Swapping side chains on a minibinder for a Helicobacter protein

The surface in question mixes phenylalanines, leucines and prolines with exposed backbone and the occasional aspartate. A binder has to cover the oily parts closely without stranding the polar groups among them, which give up water when buried. The target is a putative beta-galactosidase from Helicobacter, possibly just one domain of it, and the binder is a helical miniprotein of 75 residues.

Target sequence: MSILRRACQILAQVFPDAHFILDSNTIQNPGLFVIIEGVERLDIQSVRLPCSLYCAFLGVGNQLWENLDPILDFFHSNPSFLEGRFDFYKMSLQEVKEHLSLAHVQFSLRLFKE

Starting binder: ENYKNASDEEVEKVLEELEKEVDEAVAKIKAEKDPEKKKELKLEGYRMAFRMFQIFAYKENMEPVARLRRKLFRQ

A model of the two together, with the target as the first chain:
């Protein structure tokens, strides 16, 4: 099974019903959106895939951060699931037009080649 | 997309189902002694959190979601 197919399977199991996209500019609605940004050789036995998770949601107000806390908690622990390790780098917030907020989580997925 | 046009009644029914699922998940995590199985149960908890996000991403009142999320991650 290819590295990209394995990565997609892992990401789909962690982020159920997430949309796999190629470009964040296609995000027009609330939801979870995943981008595999590339594939990098980490060493002889492993690769690293830089990824993005975009959390798009309507709304403002005091509860915004509470909706993001579970996402941060998941990534803060740098979890290993299935066969991949998630390495968290950054989460940033953007406001887009029409009060659509976008949380961009930058992480990598580390996989062994075998 | 999933709940864009859901009525308040449909949302309330989903919340009732999620509350039951959360209570069950918390109980399973607390009872599990095997670290590897406990890890798998915690993954299911995170999957539930991502589903809650998608269900309520269209709603501006997220208090019910915040309550369920606190149950899930405060064990």
């Amino acid at each position: 099974m290819s590295i990209l197919r394995r990565a997609c399977q892992i990401l789909a199991q962690v982020f159920p019903d997430a949309h796999f996209i190629l470009d964040s500019n296609t995000i027009q609605n609330p939801g979870l959106f995943v981008i595999i940004e590339g594939v990098e050789r980490l060493d002889i036995q492993s690769v690293r895939l830089p990824c993005s998770l975009y959390c798009a949601f309507l709304g403002v107000g005091n509860q915004l951060w509470e909706n993001l806390d579970p996402i941060l908690d998941f990534f803060h622990s740098n979890p290993s699931f299935l066969e991949g390790r998630f390495d968290f780098y950054k989460m940033s917030l953007q406001e887009v037009k029409e009060h659509l907020s976008l949380a961009h989580v930058q992480f990598s997925l580390r996989l062994f080649k075998e | 997309e999933n709940y864009k046009n859901a009525s308040d009644e449909e949302v309330e029914k989903v919340l009732e189902e999620l509350e039951k699922e959360v209570d069950e998940a918390v109980a399973k995590i607390k009872a599990e002694k095997d670290p590897e199985k406990k890890k798998e149960l915690k993954l299911e908890g995170y999957r539930m959190a991502f589903r809650m996000f998608q269900i309520f991403a269209y709603k501006e009142n997220m208090e019910p979601v915040a309550r369920l999320r606190r149950k899930l991650f405060r064990q």

Every structure and outcome here is a model's prediction, and none has been checked by experiment. Each variant is built on, and compared with, the best design so far, called the template. The first template is the starting binder, which has no reliable placement on the target.

The first variant is p.Leu43Met, in the binder's second helix, where the leucine has no assignable partner. The swap is predicted to be harmless, and the template stays. Met43 lies against the target's Phe74 and Phe81. Its flexible thioether suits aromatic neighbors, but the contact brings no clear gain over leucine.

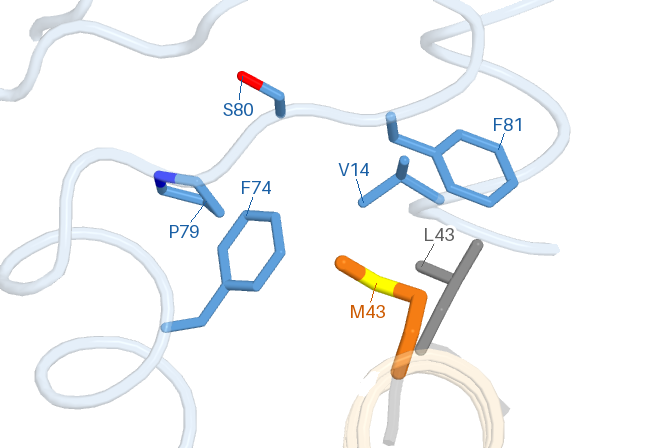
The p.Leu43Met swap near the target's Val14, Phe74 and Phe81, with the old side chain gray, the new one orange and target residues blue. Throughout, dashed lines are the polar contacts of just the one model drawn; the description keeps to bonds found in a majority of the models.

In p.Phe50Leu/p.Phe53Tyr, two rings on the same helix change, neither with known contacts. The variant ranks lower and finds no dependable pose. One site loses aromatic surface while the other gains a hydroxyl, and either could be responsible.

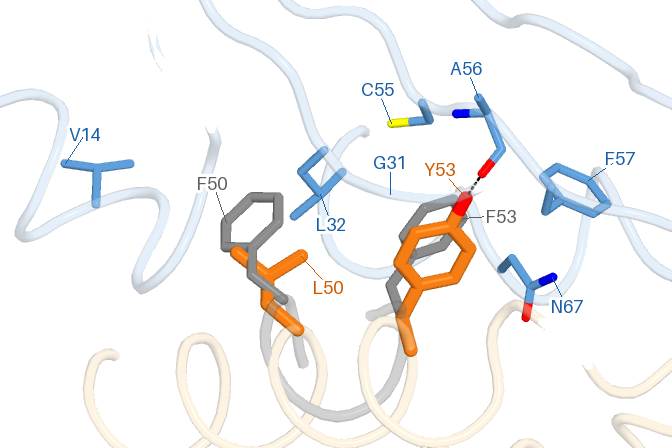
The p.Phe50Leu/p.Phe53Tyr swaps with the target's Val14, Leu32, Cys55 and Phe57.

Farther along that helix, p.Ala57Ile/p.Tyr58Ser replaces two residues whose partners are undefined. Predicted binding is weaker. A small side chain becomes bulky and a large one small, but the binder remains unplaced, so contacts offer no explanation.

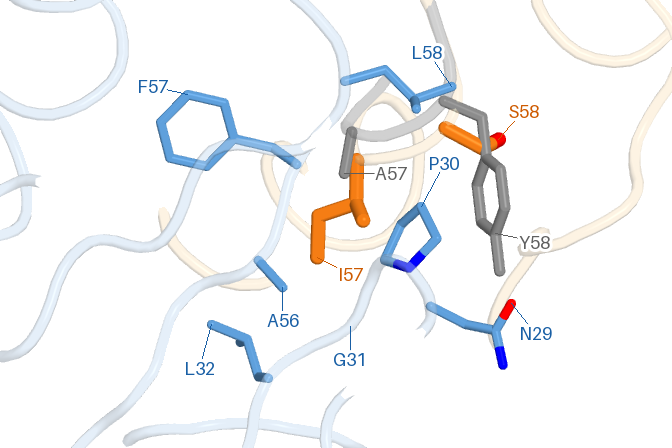
The p.Ala57Ile/p.Tyr58Ser swaps with the target's Pro30, Phe57 and Leu58.

Next comes p.Phe53Tyr alone, again starting from a ring with no established contacts. It is computed to be unfavorable, and the pose stays uncertain. The added hydroxyl is thus enough to do harm, perhaps because it is costly to bury against a nonpolar surface.

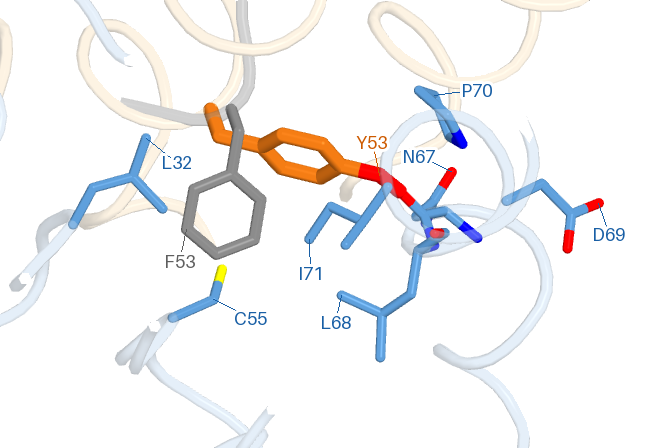
The p.Phe53Tyr swap with the target's Leu32, Cys55, Pro70 and Ile71.

The variant p.Leu43Met/p.Ala57Leu changes two second-helix residues that the template cannot place. It is expected to be a weaker binder, and the contacts Met43 made as a lone swap are no longer evident. Since that swap was neutral, suspicion falls on Leu57, which may need more room than is available.

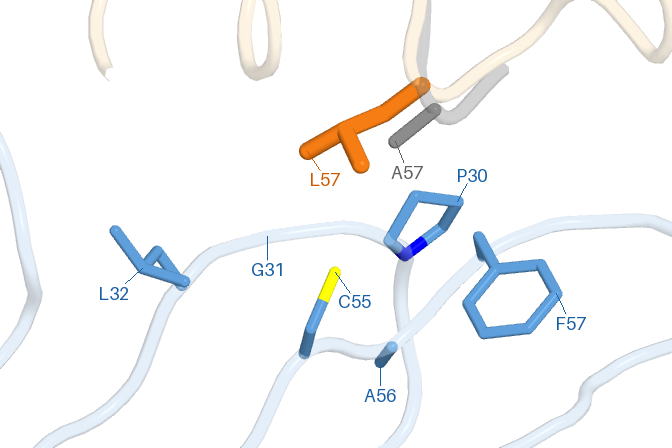
The p.Ala57Leu swap with the target's Pro30, Leu32 and Phe57.

With p.Arg47Phe/p.Ala57Asn, the same helix trades a charge for a ring and a methyl for an amide, at sites without identified partners. The pair is predicted to be harmful. No credible pose emerges, and the blame cannot be divided.

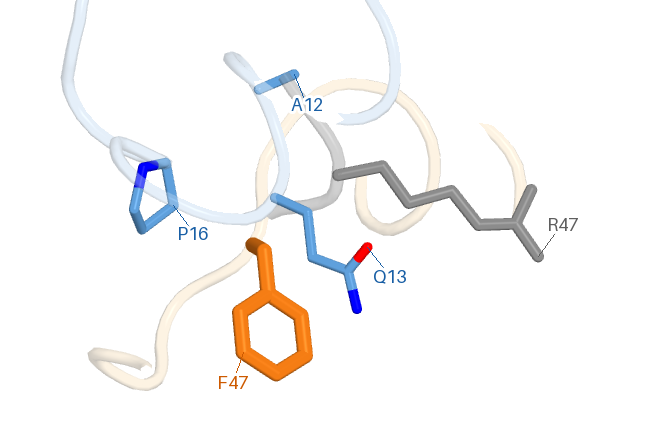
The p.Arg47Phe swap with the target's Ala12, Gln13 and Pro16, the old binder laid onto the new pose.

In p.Leu43Val/p.Phe53Gln, two hydrophobic residues with unresolved contacts become shorter or more polar. This variant ranks lower and also fails to settle on the target. Reduced nonpolar surface is a plausible cause, though neither swap is isolated.

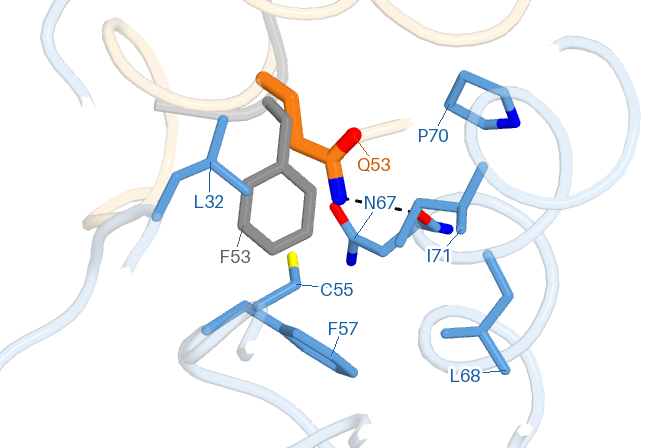
The p.Phe53Gln swap with the target's Leu32, Cys55, Phe57 and Ile71.

The swap p.Leu43Phe puts a ring in place of the same unplaced leucine. Predicted binding is about unchanged, and the template is kept. Phe43 touches the target's Val14, Phe74 and Phe81. This patch seems to accept several sizable hydrophobic side chains without a clear preference.

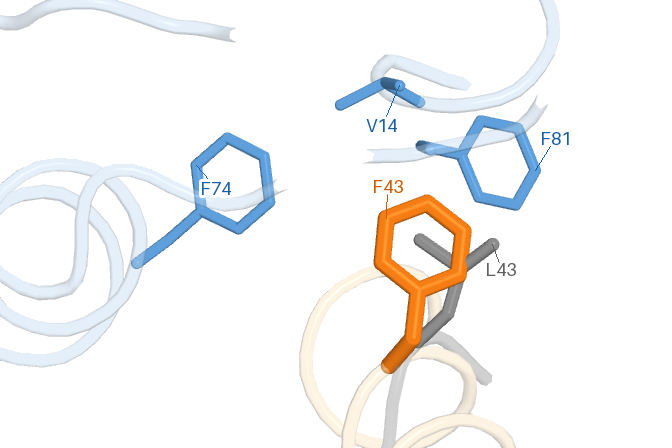
The p.Leu43Phe swap with the target's Val14, Phe74 and Phe81.

Two second-helix tyrosines, neither with a known partner, change in p.Tyr46Phe/p.Tyr58Glu. The combination is computed to be unfavorable. One loses its hydroxyl and the other exchanges its ring for a negative charge, but without a trustworthy pose the cause stays open.

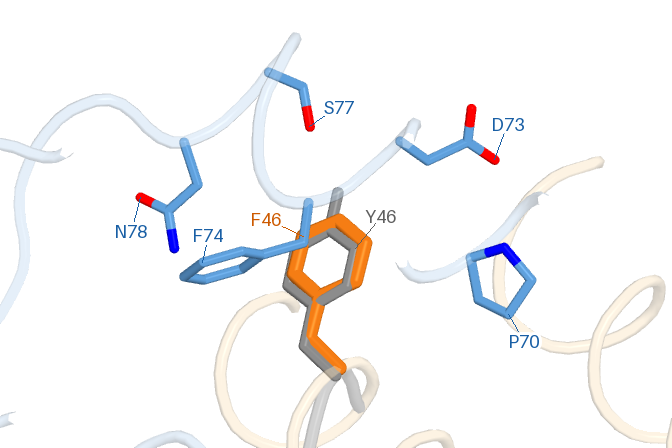
The p.Tyr46Phe swap with the target's Pro70, Asp73 and Phe74.

The variant p.Glu1Gln/p.Phe53Glu alters the binder's first residue and the ring at 53, both lacking defined contacts. A weaker binder is expected, and its placement is unresolved. A carboxylate would fare poorly if position 53 needs a nonpolar group, although the terminal swap may contribute.

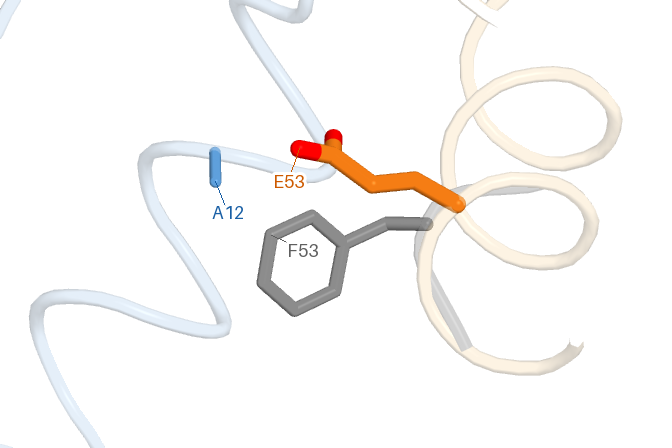
The p.Phe53Glu swap with the target's Ala12, the old binder laid onto the new pose.

In p.Gln54Asn/p.Arg69Phe, a second-helix amide is shortened and a third-helix arginine becomes aromatic, neither having had assignable contacts. The variant ranks higher and becomes the template, now with a defined pose. Asn54 hydrogen-bonds to the backbone of the target's Pro16 and rests against Leu32, while Phe69 covers the target's Pro70 and Ile71. A short amide satisfying exposed backbone and a ring shielding nonpolar side chains both make chemical sense, and the credit cannot be split.

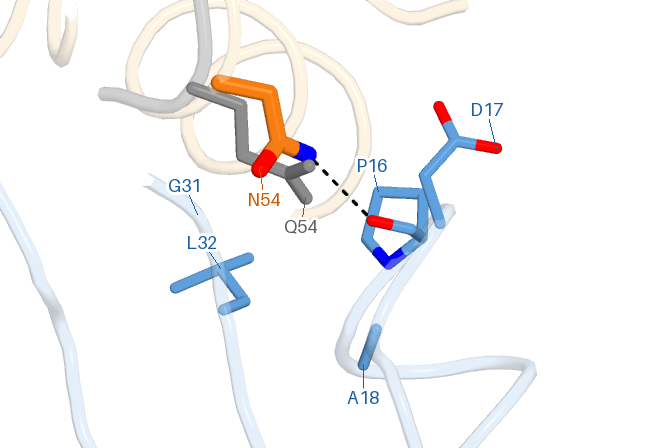
The p.Gln54Asn swap with the target's Pro16, Asp17 and Leu32.

On this template, p.Phe73His changes a third-helix ring that leans on the target's Asp73. Predicted binding is stronger, so the swap is carried forward. His73 touches the same aspartate, and the contacts alone do not explain the gain. A compact, polar imidazole is probably a better neighbor for a carboxylate than a phenyl ring is.

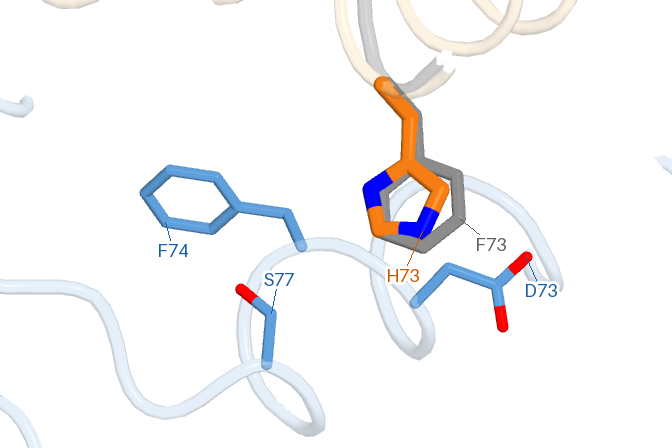
The p.Phe73His swap with the target's Asp73, Phe74 and Ser77.

The variant p.Ala66Ser/p.His73Tyr also concerns the third helix, where Ala66 sits against the target's Asn67 and Pro70, and His73 against Asp73. It ranks far lower. Ser66 keeps Pro70 and hydrogen-bonds to the backbone of Asn67, and Tyr73 still meets Asp73, but the binder's Arg70 loses its contact with the target's Pro70. Either enlarged side chain might displace the helix, and the new hydrogen bond evidently does not compensate.

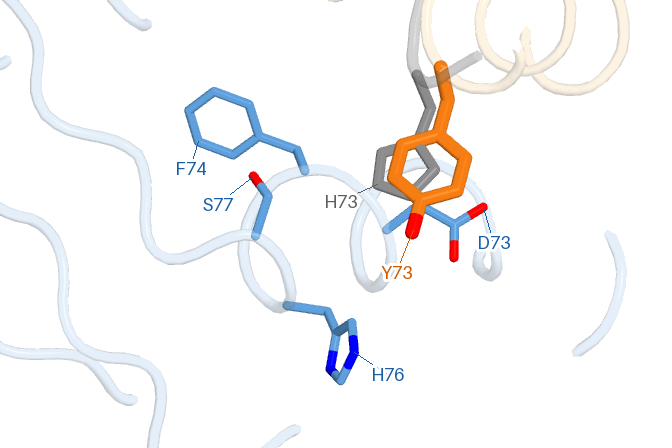
The p.His73Tyr swap with the target's Asp73, Phe74, His76 and Ser77.

At the binder's amino terminus, p.Glu1Tyr replaces a glutamate that only grazes the target's Asp17. The change is predicted to make little difference and is not retained. Tyr1 makes no lasting contact, which suggests that this position lies too far out to matter much.

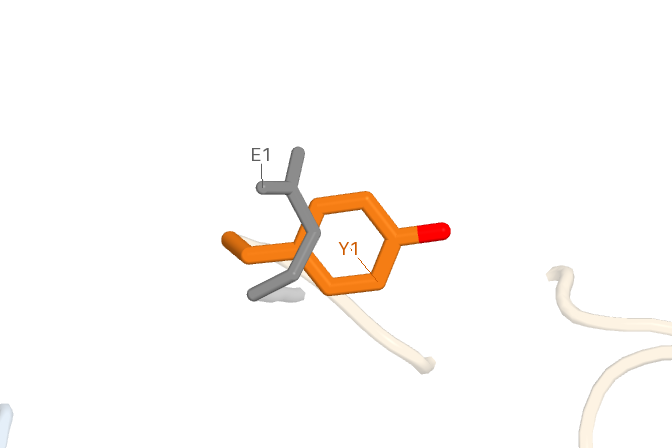
The p.Glu1Tyr swap, with no target residue close enough to be drawn.

In p.Tyr46Gln/p.Phe53Ile, two second-helix rings are replaced. Tyr46 lies on the target's Phe74 and Phe81, and Phe53 spreads across the strand residues Gly31, Leu32, Cys55, Ala56 and Phe57. The variant is expected to be a much weaker binder, and the defined pose disappears. Glutamine is polar, and isoleucine, though oily, lacks a flat face. These rings probably anchor the helix, but their separate contributions are unknown.

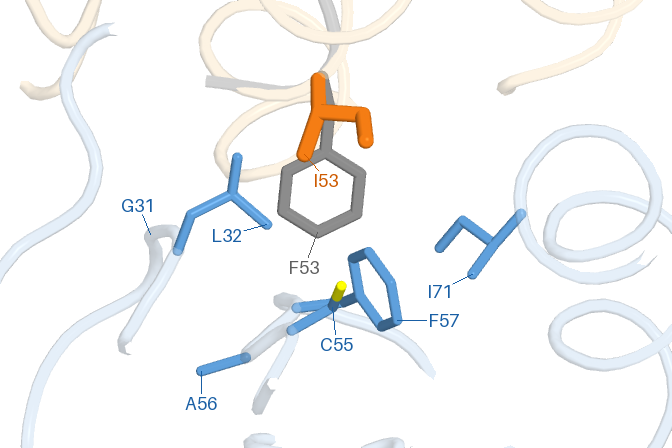
The p.Phe53Ile swap with the target's Gly31, Leu32, Cys55, Ala56 and Phe57.

The variant p.Asn61Gln/p.Phe69Ile changes a loop asparagine with no regular target contact and the ring covering the target's Pro70 and Ile71. It is computed to be strongly unfavorable. Gln61 stays clear of the target, and Ile69 reaches Pro70 but not Ile71. The target's Pro16 also loses the binder's Phe50 and meets Arg47 instead. The shorter reach at 69 may let the binder shift, though an effect of the loop swap cannot be excluded.

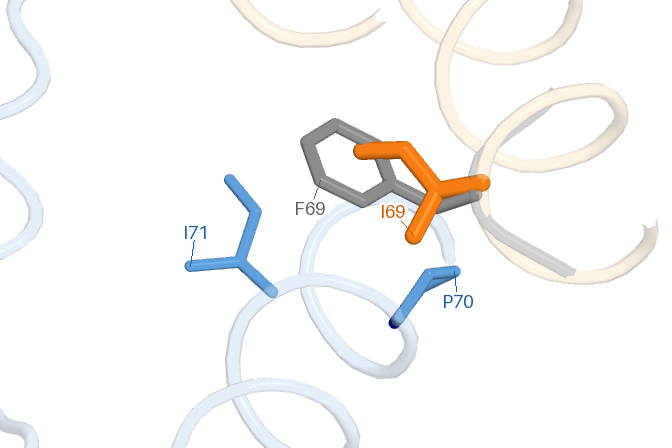
The p.Phe69Ile swap with the target's Pro70 and Ile71.

Two binder loop residues change in p.Ala6Met/p.Glu60Asn. Ala6 has no persistent target contact, while Glu60 rests on the target's Leu58 and Gly59. The pair is predicted to be helpful and enters the template. Met6 stays off the target, and Asn60 only brushes Leu58, Gly59 and Val60. Elsewhere, the binder's Tyr3 now touches and hydrogen-bonds to Asp17, and His73 hydrogen-bonds to the backbone of the target's Pro70. The benefit may be indirect, through a small change in seating, and neither swap can claim it alone.

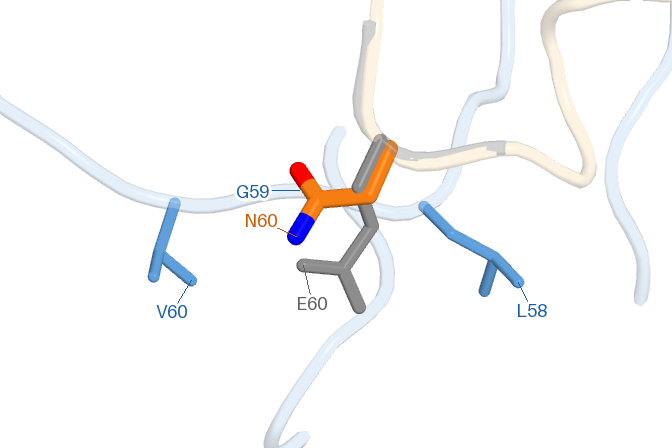
The p.Glu60Asn swap with the target's Leu58, Gly59 and Val60.

That variant, carrying p.Ala6Met/p.Gln54Asn/p.Glu60Asn/p.Arg69Phe/p.Phe73His, is the best overall. It ranks far higher than the starting binder, and its interface is predicted with confidence.

Final binder: ENYKNMSDEEVEKVLEELEKEVDEAVAKIKAEKDPEKKKELKLEGYRMAFRMFNIFAYKNNMEPVARLFRKLHRQ

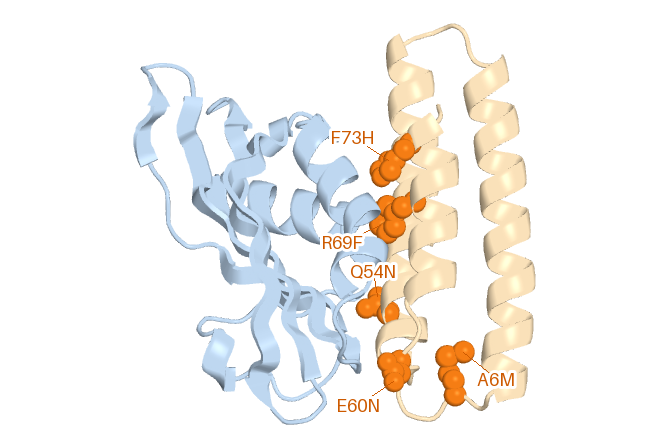
The whole final complex, with the target pale blue, the binder pale orange and side chains that differ from the start as orange spheres.

For this target, the predictions favor an aromatic core. The binder's Phe53 covers the strands around Leu32 and Phe57, Phe50 meets Phe15, Pro16, Leu32 and Phe74, Tyr46 lies on Phe74, and Phe69 spans Pro70 and Ile71. Binder position 43, beside the target's Val14 and Phe81, accepted leucine, methionine or phenylalanine on the starting design. Small residues appear to suit binder positions 57 and 66, which sit against the target's Phe57 and Pro70 respectively, though both were changed only alongside other swaps.

Around that core, the predictions favor polar groups that find a partner. The binder's Asn54, Arg47 and His73 bond to the target's backbone at Pro16, Gln13 and Pro70 respectively, and its Tyr3 bonds to Asp17. Beside the target's Asp73, histidine is preferred to phenylalanine. The changes to avoid are adding polarity at binder position 53, where even a hydroxyl is predicted to hurt, and, less certainly, removing the rings at 46, 50, 53 and 69 or adding bulk at 57.